Q: The target is YtkD, a putative 8-oxo-dGTP diphosphatase from Bacillota.

Target sequence: MIKVNFYKWNEVNDKDLLFAVIVSRYKDKWILSKHKERNTWEIPGGHRELGEEIKNTAIRELQEETGANIFDIKPICVYSVTKDDTDNTKHPTETFGGLFFAEVSEVRKLPNLEIEKIDFFDYLPKELTYPEIQPKLLKKVISFIEK

Starting minibinder sequence: DKELKEYLDYVFGGSDKAPAPKGYKTVEQAEKAKKSLEELYKTYKKIYENILKNTNDPKLVKEHWKEVEKIFKKYEKEIDEIIEELKKQ

Folding the sequences together gives this model.
């Protein structure tokens, strides 16, 4: 079973955050991207580059995968993803990422040739690249911003 | 196992497991990048070993890791080639 856990920002050192995910919104709709090599939609995000702070990973991935040009981005929390196939795992392997929210004001031409297109959604589509992970991340961001 | 494939792809980023080498201007920059790549490999290997320990499908996990290792080896070779080229300047 894939599990997603949430932690306060700074409970995990920045260097241990492997990826950033940016739940982003344009004109009250969620921005998703579709990679040319996949037939599924994704919440923008990607892996940290060497020497990069995770906030800069989030900014870079948002711009590359959506063409976002003017936006306000903020950290929401740290999350982890685990897969535990055993009944009694005392030390499950957790992989950590930074979860961000971005309010996008302007979108330009996609700079990344690997992205086929973006689109804007009221609700997550059925065809998600990470269906056991991405809905949980969106729900968490919604709970933070709708307070 | 569909969930296991999703998990492995998420953690290791499909075919993009490490940052691709980029145009370095000096030998020092390229050598620092090579060291950073080696440290990242160690981090991913520890994660792989823990996943392997806790999985019901060790064959799938090992096969996925082989692809990850290929990417790291490719990038190490590319950095070495950049270092050789810069030393000719």
């Amino acid at each position: 079973m894939i599990k997603v856990n949430f932690y306060k920002w700074n409970e995990v050192n920045d260097k241990d955050l492997l990826f950033a995910v940016i739940v982003s919104r344009y004109k009250d709709k969620w921005i998703l991207s579709k990679h040319k090599e996949r037939n599924t939609w994704e919440i923008p995000g990607g892996h940290r580059e060497l020497g990069e702070e995770i906030k800069n990973t989030a900014i870079r991935e948002l711009q590359e995968e959506t063409g976002a040009n003017i936006f306000d981005i903020k950290p929401i929390c740290v999350y982890s993803v685990t897969k535990d196939d055993t009944d009694n795992t005392k030390h499950p392997t957790e992989t950590f990422g930074g979860l961000f929210f971005a309010e996008v004001s302007e979108v330009r031409k996609l700079p990344n040739l690997e992205i086929e297109k973006i689109d804007f959604f009221d609700y997550l589509p059925k065809e998600l690249t990470y269906p056991e992970i991405q809905p949980k991340l969106l729900k968490k961001v919604i709970s933070f911003i709708e307070k | 196992d569909k969930e296991l494939k999703e998990y492995l792809d998420y953690v290791f980023g499909g075919s993009d497991k490490a940052p691709a080498p980029k145009g370095y201007k000096t030998v020092e920059q390229a050598e620092k990048a090579k060291k950073s790549l080696e440290e990242l490999y160690k981090t991913y290997k520890k994660i792989y070993e823990n996943i392997l320990k806790n999985t019901n499908d060790p064959k799938l996990v090992k096969e996925h890791w082989k692809e990850v290792e290929k990417i790291f080896k490719k990038y190490e070779k590319e950095i070495d080639e950049i270092i050789e080229e810069l030393k000719k300047q």

All structures and changes in binding here are computed, not measured.

The binder's Tyr7, in helix 1, rests against target Ile2, Val81, Thr82 and Lys83, and its loop residue Thr55 hydrogen-bonds to target Asp85. Does Y7G with T55I give stronger predicted binding than the start?

A: No, predicted binding weakens greatly, and the binder has no reliable placement. Losing both the aromatic ring and the Thr55 hydrogen bond is a likely cause, though their shares cannot be separated.

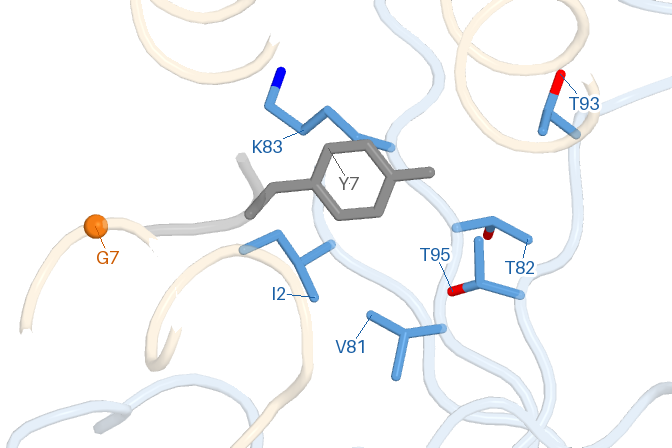
Y7G is laid onto the starting pose, with the old side chain gray, the new residue orange, and target residues including Ile2, Val81 and Lys83 blue. Here and below, any dashes link polar atoms that lie close in one sampled model; the description keeps to bonds found in a majority of the models.

Q: Does Y7T, paired with N50T where helix 3 grazes target Thr93, weaken or strengthen the modelled grip?

A: It weakens the modelled grip sharply, again leaving the pose uncertain. Both variants remove Tyr7, suggesting that a small residue cannot cover its patch.

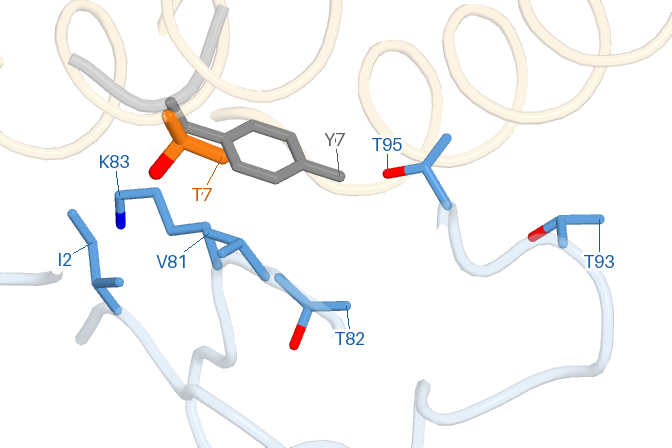
Y7T is shown with target Ile2, Val81, Thr82 and Lys83.

Q: Binder Glu3, in helix 1, touches target Ile2 near the like-charged Glu132, and binder Pro19, in helix 2, meets target Glu49. What happens to predicted affinity with E3D and P19L?

A: Predicted affinity rises, making this the running best. Asp3 keeps its neighbours and adds target Lys83, while Leu19 only brushes target Leu50. Elsewhere, binder Tyr7 bonds to the target's Val81 backbone, and binder Lys17 pairs with target Glu61, though near the like-charged Arg60. The benefit may be partly indirect.

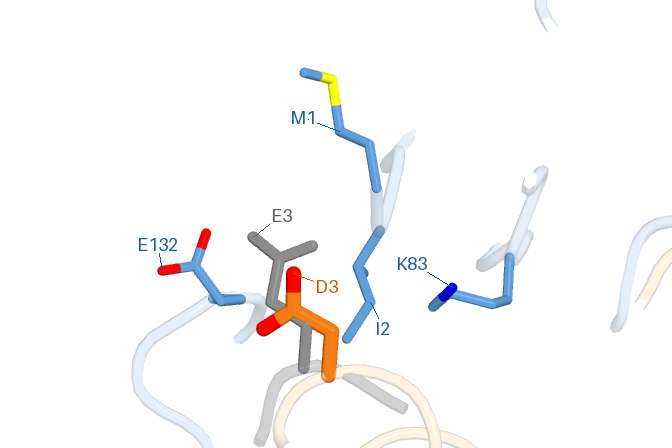
E3D is shown with target Met1, Ile2, Lys83 and Glu132.

Q: In binder helix 3, Thr43 hardly reaches target Leu18, and Asn50 now hydrogen-bonds to target Thr93. How does computed binding shift, if at all, with T43I and N50Y?

A: Computed binding shifts upward, and both replacements join the running best. Ile43 settles against target Leu18, while Tyr50 hydrogen-bonds to target Asp84 and lies across Thr89, Pro92 and Thr93. Hydrophobic pairing and broader coverage of the target loop may both help.

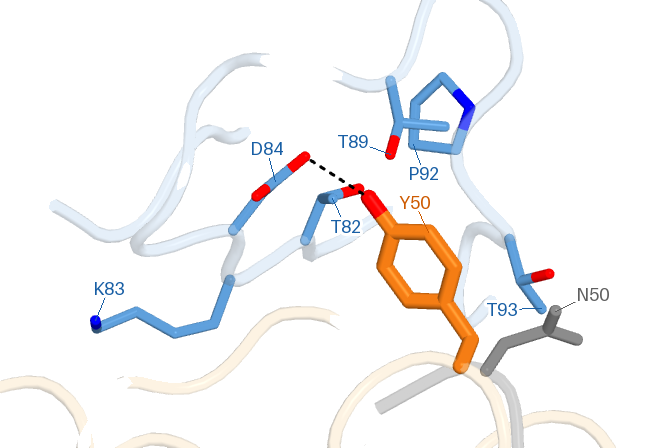
N50Y is shown with target Asp84, Thr89, Pro92 and Thr93.

Q: Binder Ser15, in helix 2, has no lasting contact, and binder Ile79, in helix 4, skims target Leu50. Would S15L with I79L be expected to disrupt binding?

A: No, it enhances predicted binding and becomes the running best. Leu15 leans on target His47, while Leu79 remains marginal. Nonpolar contact with the histidine ring is the more visible explanation, but neither replacement is tested alone.

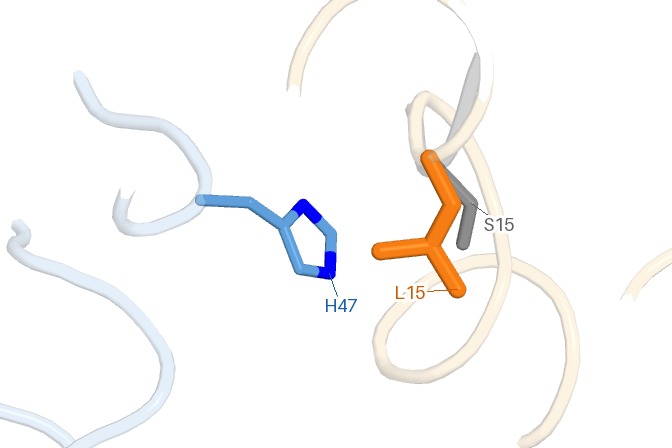
S15L is shown with target His47.

Q: Binder Leu19 brushes target Leu50, and Leu40 in helix 3 lightly touches target Leu18, Arg48 and Leu50. Do L19K and L40R bring stronger predicted binding than the running best?

A: No, predicted binding weakens. Lys19 meets target Glu49, but binder Lys22 loses its salt bridge there. Arg40 contacts target Leu18 and bonds to the Arg48 backbone, bringing two positive charges close. That repulsion may outweigh the new bond.

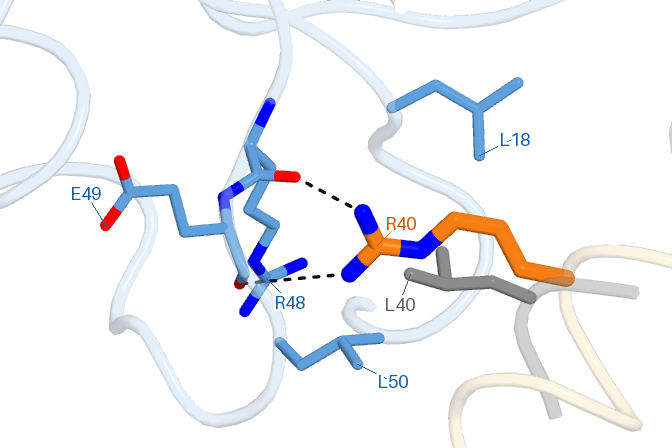
L40R is shown with target Leu18, Arg48, Glu49 and Leu50.

Q: In helix 3, binder Leu37 sits against target Leu50, and binder Ile43 against target Leu18. Do L37F and I43L loosen or tighten the modelled grip?

A: Neither, the modelled grip is essentially unchanged, so the running best stays. Both residues keep their partners, probably because they remain hydrophobic.

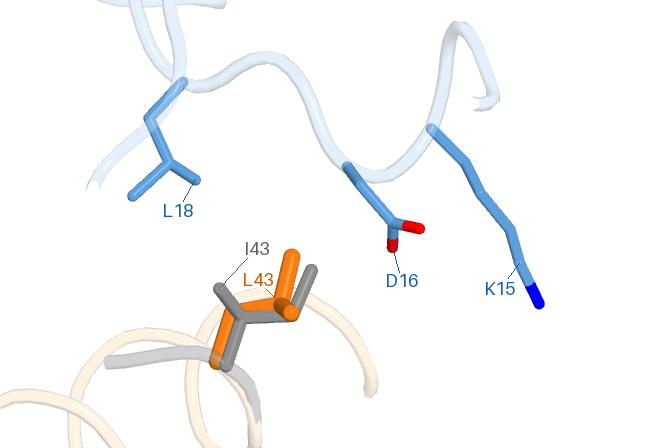
I43L is shown with target Lys15, Asp16 and Leu18.

Q: Binder Tyr10, in helix 1, nestles among target Phe19, Tyr79, Val81, Tyr130 and Ile133, hydrogen-bonding to Tyr79. What happens to predicted affinity with Y10F, plus L37S beside target Leu50?

A: Predicted affinity falls. Phe10 keeps the packing but lacks the hydrogen bond. Ser37 scarcely reaches target Leu50, and binder Ala33 and Ser36 lose their hold on it too. Either loss could be responsible.

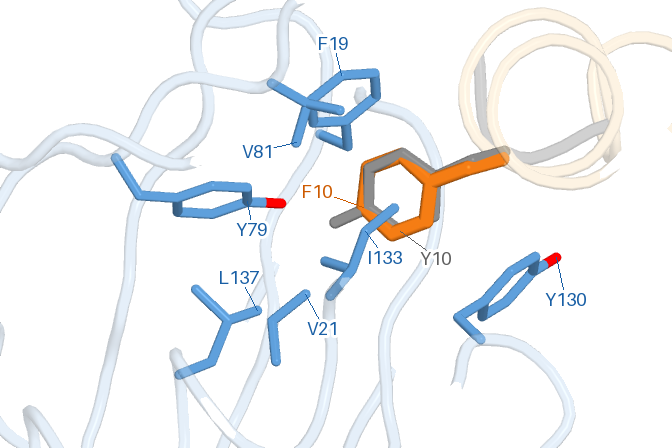
Y10F is shown with target Phe19, Tyr79, Val81, Tyr130 and Ile133.

Q: How does computed binding shift with I43Y and T55N, at the binder's contacts with target Leu18 and Asp85?

A: Computed binding shifts downward. Tyr43 keeps target Leu18 and adds Thr95 and a bond to the Glu94 backbone, but Asn55 holds nothing steadily, and binder Ser36 loses target Leu50 and Gly51. The losses apparently outweigh the gains.

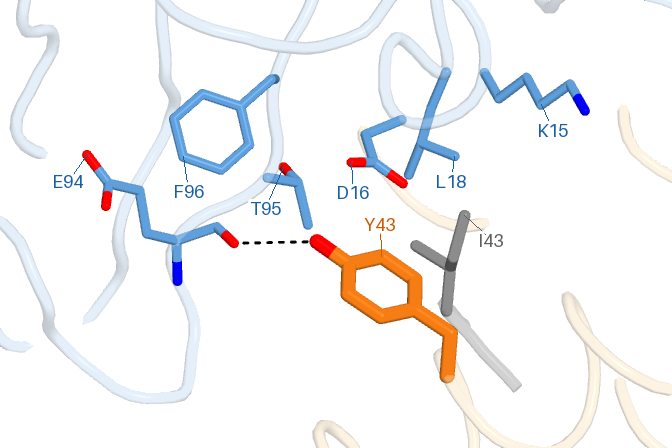
I43Y is shown with target Leu18, Glu94 and Thr95.

Q: Binder Ala18, in helix 2, grazes the target from His47 to Leu50. Would A18H, with T55A at the bond to target Asp85, disrupt predicted binding?

A: Yes, binding is predicted to suffer. His18 reaches target His47 and Glu49, but binder Gly13 and Leu15 lose His47, and Ala55 cannot bond to Asp85. The histidine may displace useful contacts, compounding the missing hydroxyl.

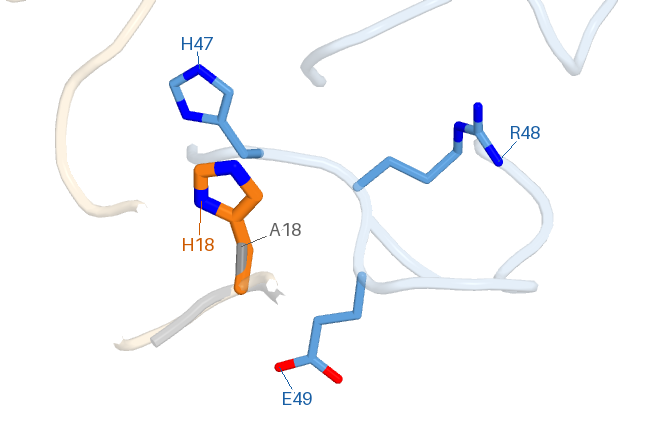
A18H is shown with target His47, Arg48 and Glu49.

Q: Binder Glu6, in helix 1, lies against target Ile2, Tyr130, Pro131 and Glu132, bonding to the Glu132 backbone. Binder Asn56, in a loop, touches target Asp85 and offers it a backbone hydrogen bond. Do E6M and N56D give stronger predicted binding?

A: No, predicted binding roughly matches the running best, which stays. Met6 keeps most of the packing and adds target Ile133, while Asp56 loses Asp85, perhaps through charge repulsion. The effects may be small or may cancel.

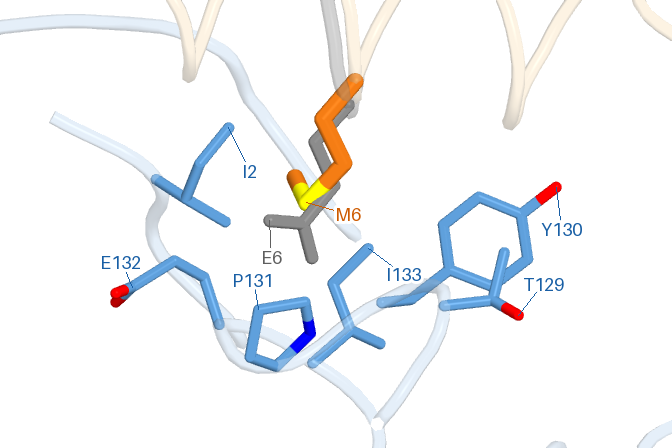
E6M is shown with target Ile2, Tyr130, Glu132 and Ile133.

Q: E6D shortens that same glutamate, and L40Q alters the binder's light contact with target Leu18, Arg48 and Leu50. Do they weaken or strengthen the modelled grip?

A: Neither, the modelled grip holds steady, and the running best is kept. Asp6 only skims target Thr129 to Pro131, and Gln40 likewise Arg48 to Leu50. The Glu6 hydrogen bond therefore seems dispensable.

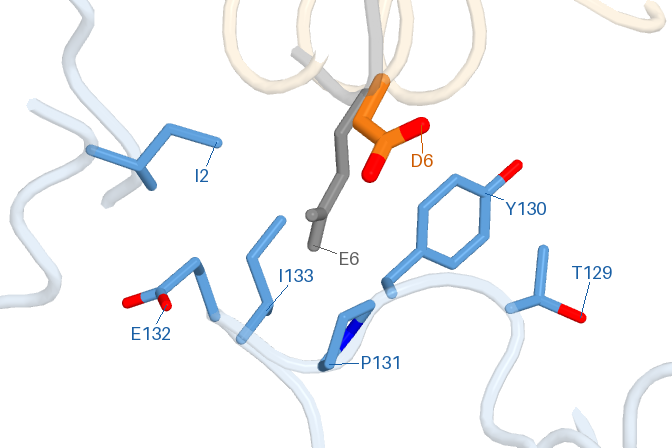
E6D is shown with target Thr129, Tyr130 and Pro131.

Q: Binder Tyr10 bonds to target Tyr79, and Lys17 in helix 2 forms a salt bridge with target Glu64. What happens to predicted affinity with Y10W and K17N?

A: Predicted affinity falls. Trp10 additionally reaches target Val21 and Leu137 but loses the Tyr79 bond, and Asn17 gives up the salt bridge. Extra hydrophobic contact apparently does not repay these polar losses.

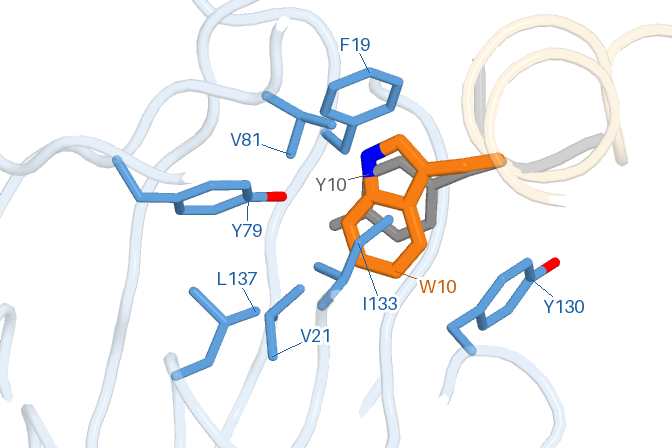
Y10W is shown with target Phe19, Val21, Tyr79 and Leu137.

Q: How does computed binding shift with E6K and Y7Q, where helix 1 covers target Ile2, Val81 to Lys83, and Tyr130 to Glu132?

A: It shifts downward in the prediction. Lys6 retains only target Tyr130, Gln7 just grazes target Lys83, and binder Asp1 loses its salt bridge to that lysine. Since position 6 tolerates other replacements, the missing Tyr7 ring is the likelier cause.

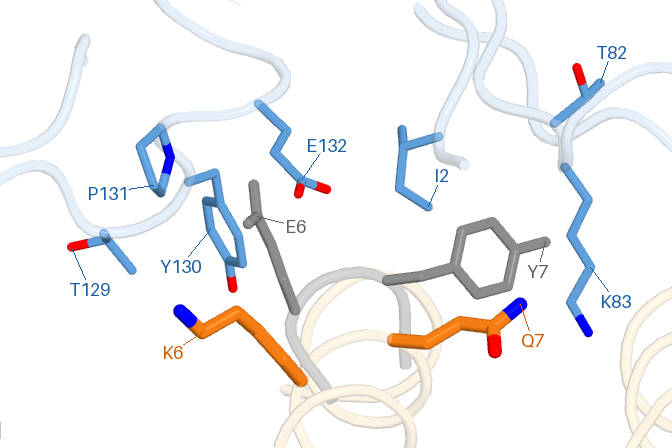
E6K and Y7Q are shown with target Ile2, Lys83, Tyr130 and Glu132.

Q: Would L19H, where the binder brushes target Leu50, and N56D, where it holds target Asp85, disrupt predicted binding?

A: Yes, predicted binding is impaired, and neither new residue keeps a stable contact. N56D is tolerated alongside E6M, which casts suspicion on L19H, although the faint contact of Leu19 hardly explains it.

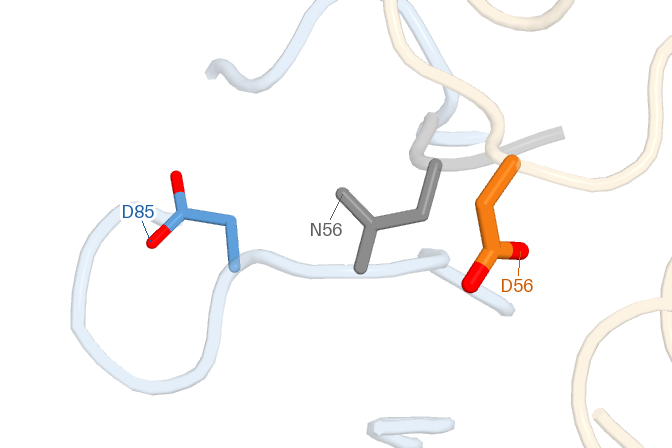
N56D is shown with target Asp85.

Q: Binder Glu6 and Thr55 bond to target Glu132 and Asp85, respectively. Do E6V and T55K bring stronger predicted binding than the running best?

A: No, predicted binding weakens. Val6 keeps only target Glu132, and Lys55 finds no steady partner despite a charge that complements Asp85. That site seems to suit threonine's short hydroxyl, though reduced packing at position 6 may also count.

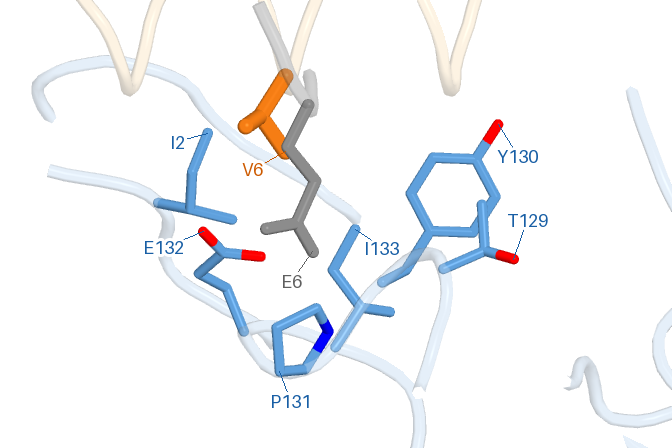
E6V is shown with target Ile2, Tyr130, Pro131 and Glu132.

Q: Binder Ala18 grazes target His47 to Leu50, and binder Tyr50 bonds to target Asp84. Do A18V and Y50F weaken or strengthen the modelled grip?

A: The modelled grip weakens. Phe50 keeps its packing without the Asp84 bond. Val18 gains target His47 and a backbone bond to Leu50, but binder Leu15, Ala33 and Ser36 lose their contacts there. The missing hydroxyl or crowding at position 18 could explain it.

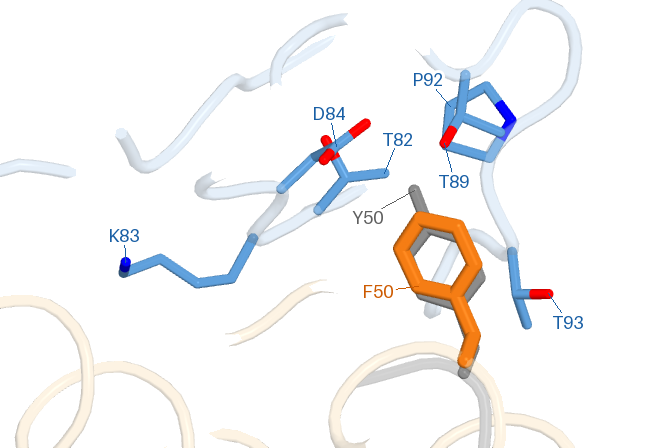
Y50F is shown with target Asp84, Thr89, Pro92 and Thr93.

Q: Which design is best overall?

A: The one carrying E3D, S15L, P19L, T43I, N50Y and I79L, which is predicted to bind far better than the start, with a confidently modelled interface.

Its sequence: DKDLKEYLDYVFGGLDKALAPKGYKTVEQAEKAKKSLEELYKIYKKIYEYILKNTNDPKLVKEHWKEVEKIFKKYEKELDEIIEELKKQ

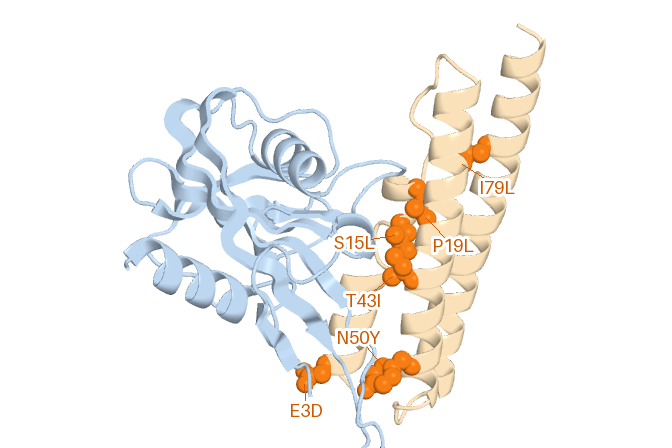
The final complex is shown with the target pale blue, the binder pale orange, and side chains that differ from the start as orange spheres.

Q: What does this target want from a binder?

A: Replacements come in pairs, so individual preferences are inferred. The predictions favor binder tyrosines that combine packing with a hydrogen bond: Tyr7 over target Ile2 and Val81 to Lys83, bonding to Thr95; Tyr10 in the hydrophobic patch around target Tyr79; and Tyr50 along the loop bearing target Asp84. They also favor binder Thr55 beside target Asp85, and hydrophobic side chains at binder positions 15, 37 and 43 against target His47, Leu50 and Leu18, respectively. Binder position 6 is more forgiving, accepting methionine or aspartate.

The predictions disfavor variants that shrink binder Tyr7, remove the hydroxyl at 10, 50 or 55, enlarge Ala18, swap Leu19 for lysine or histidine, or put positive charge beside target Arg48. New contacts seem to help little when they cost these established ones.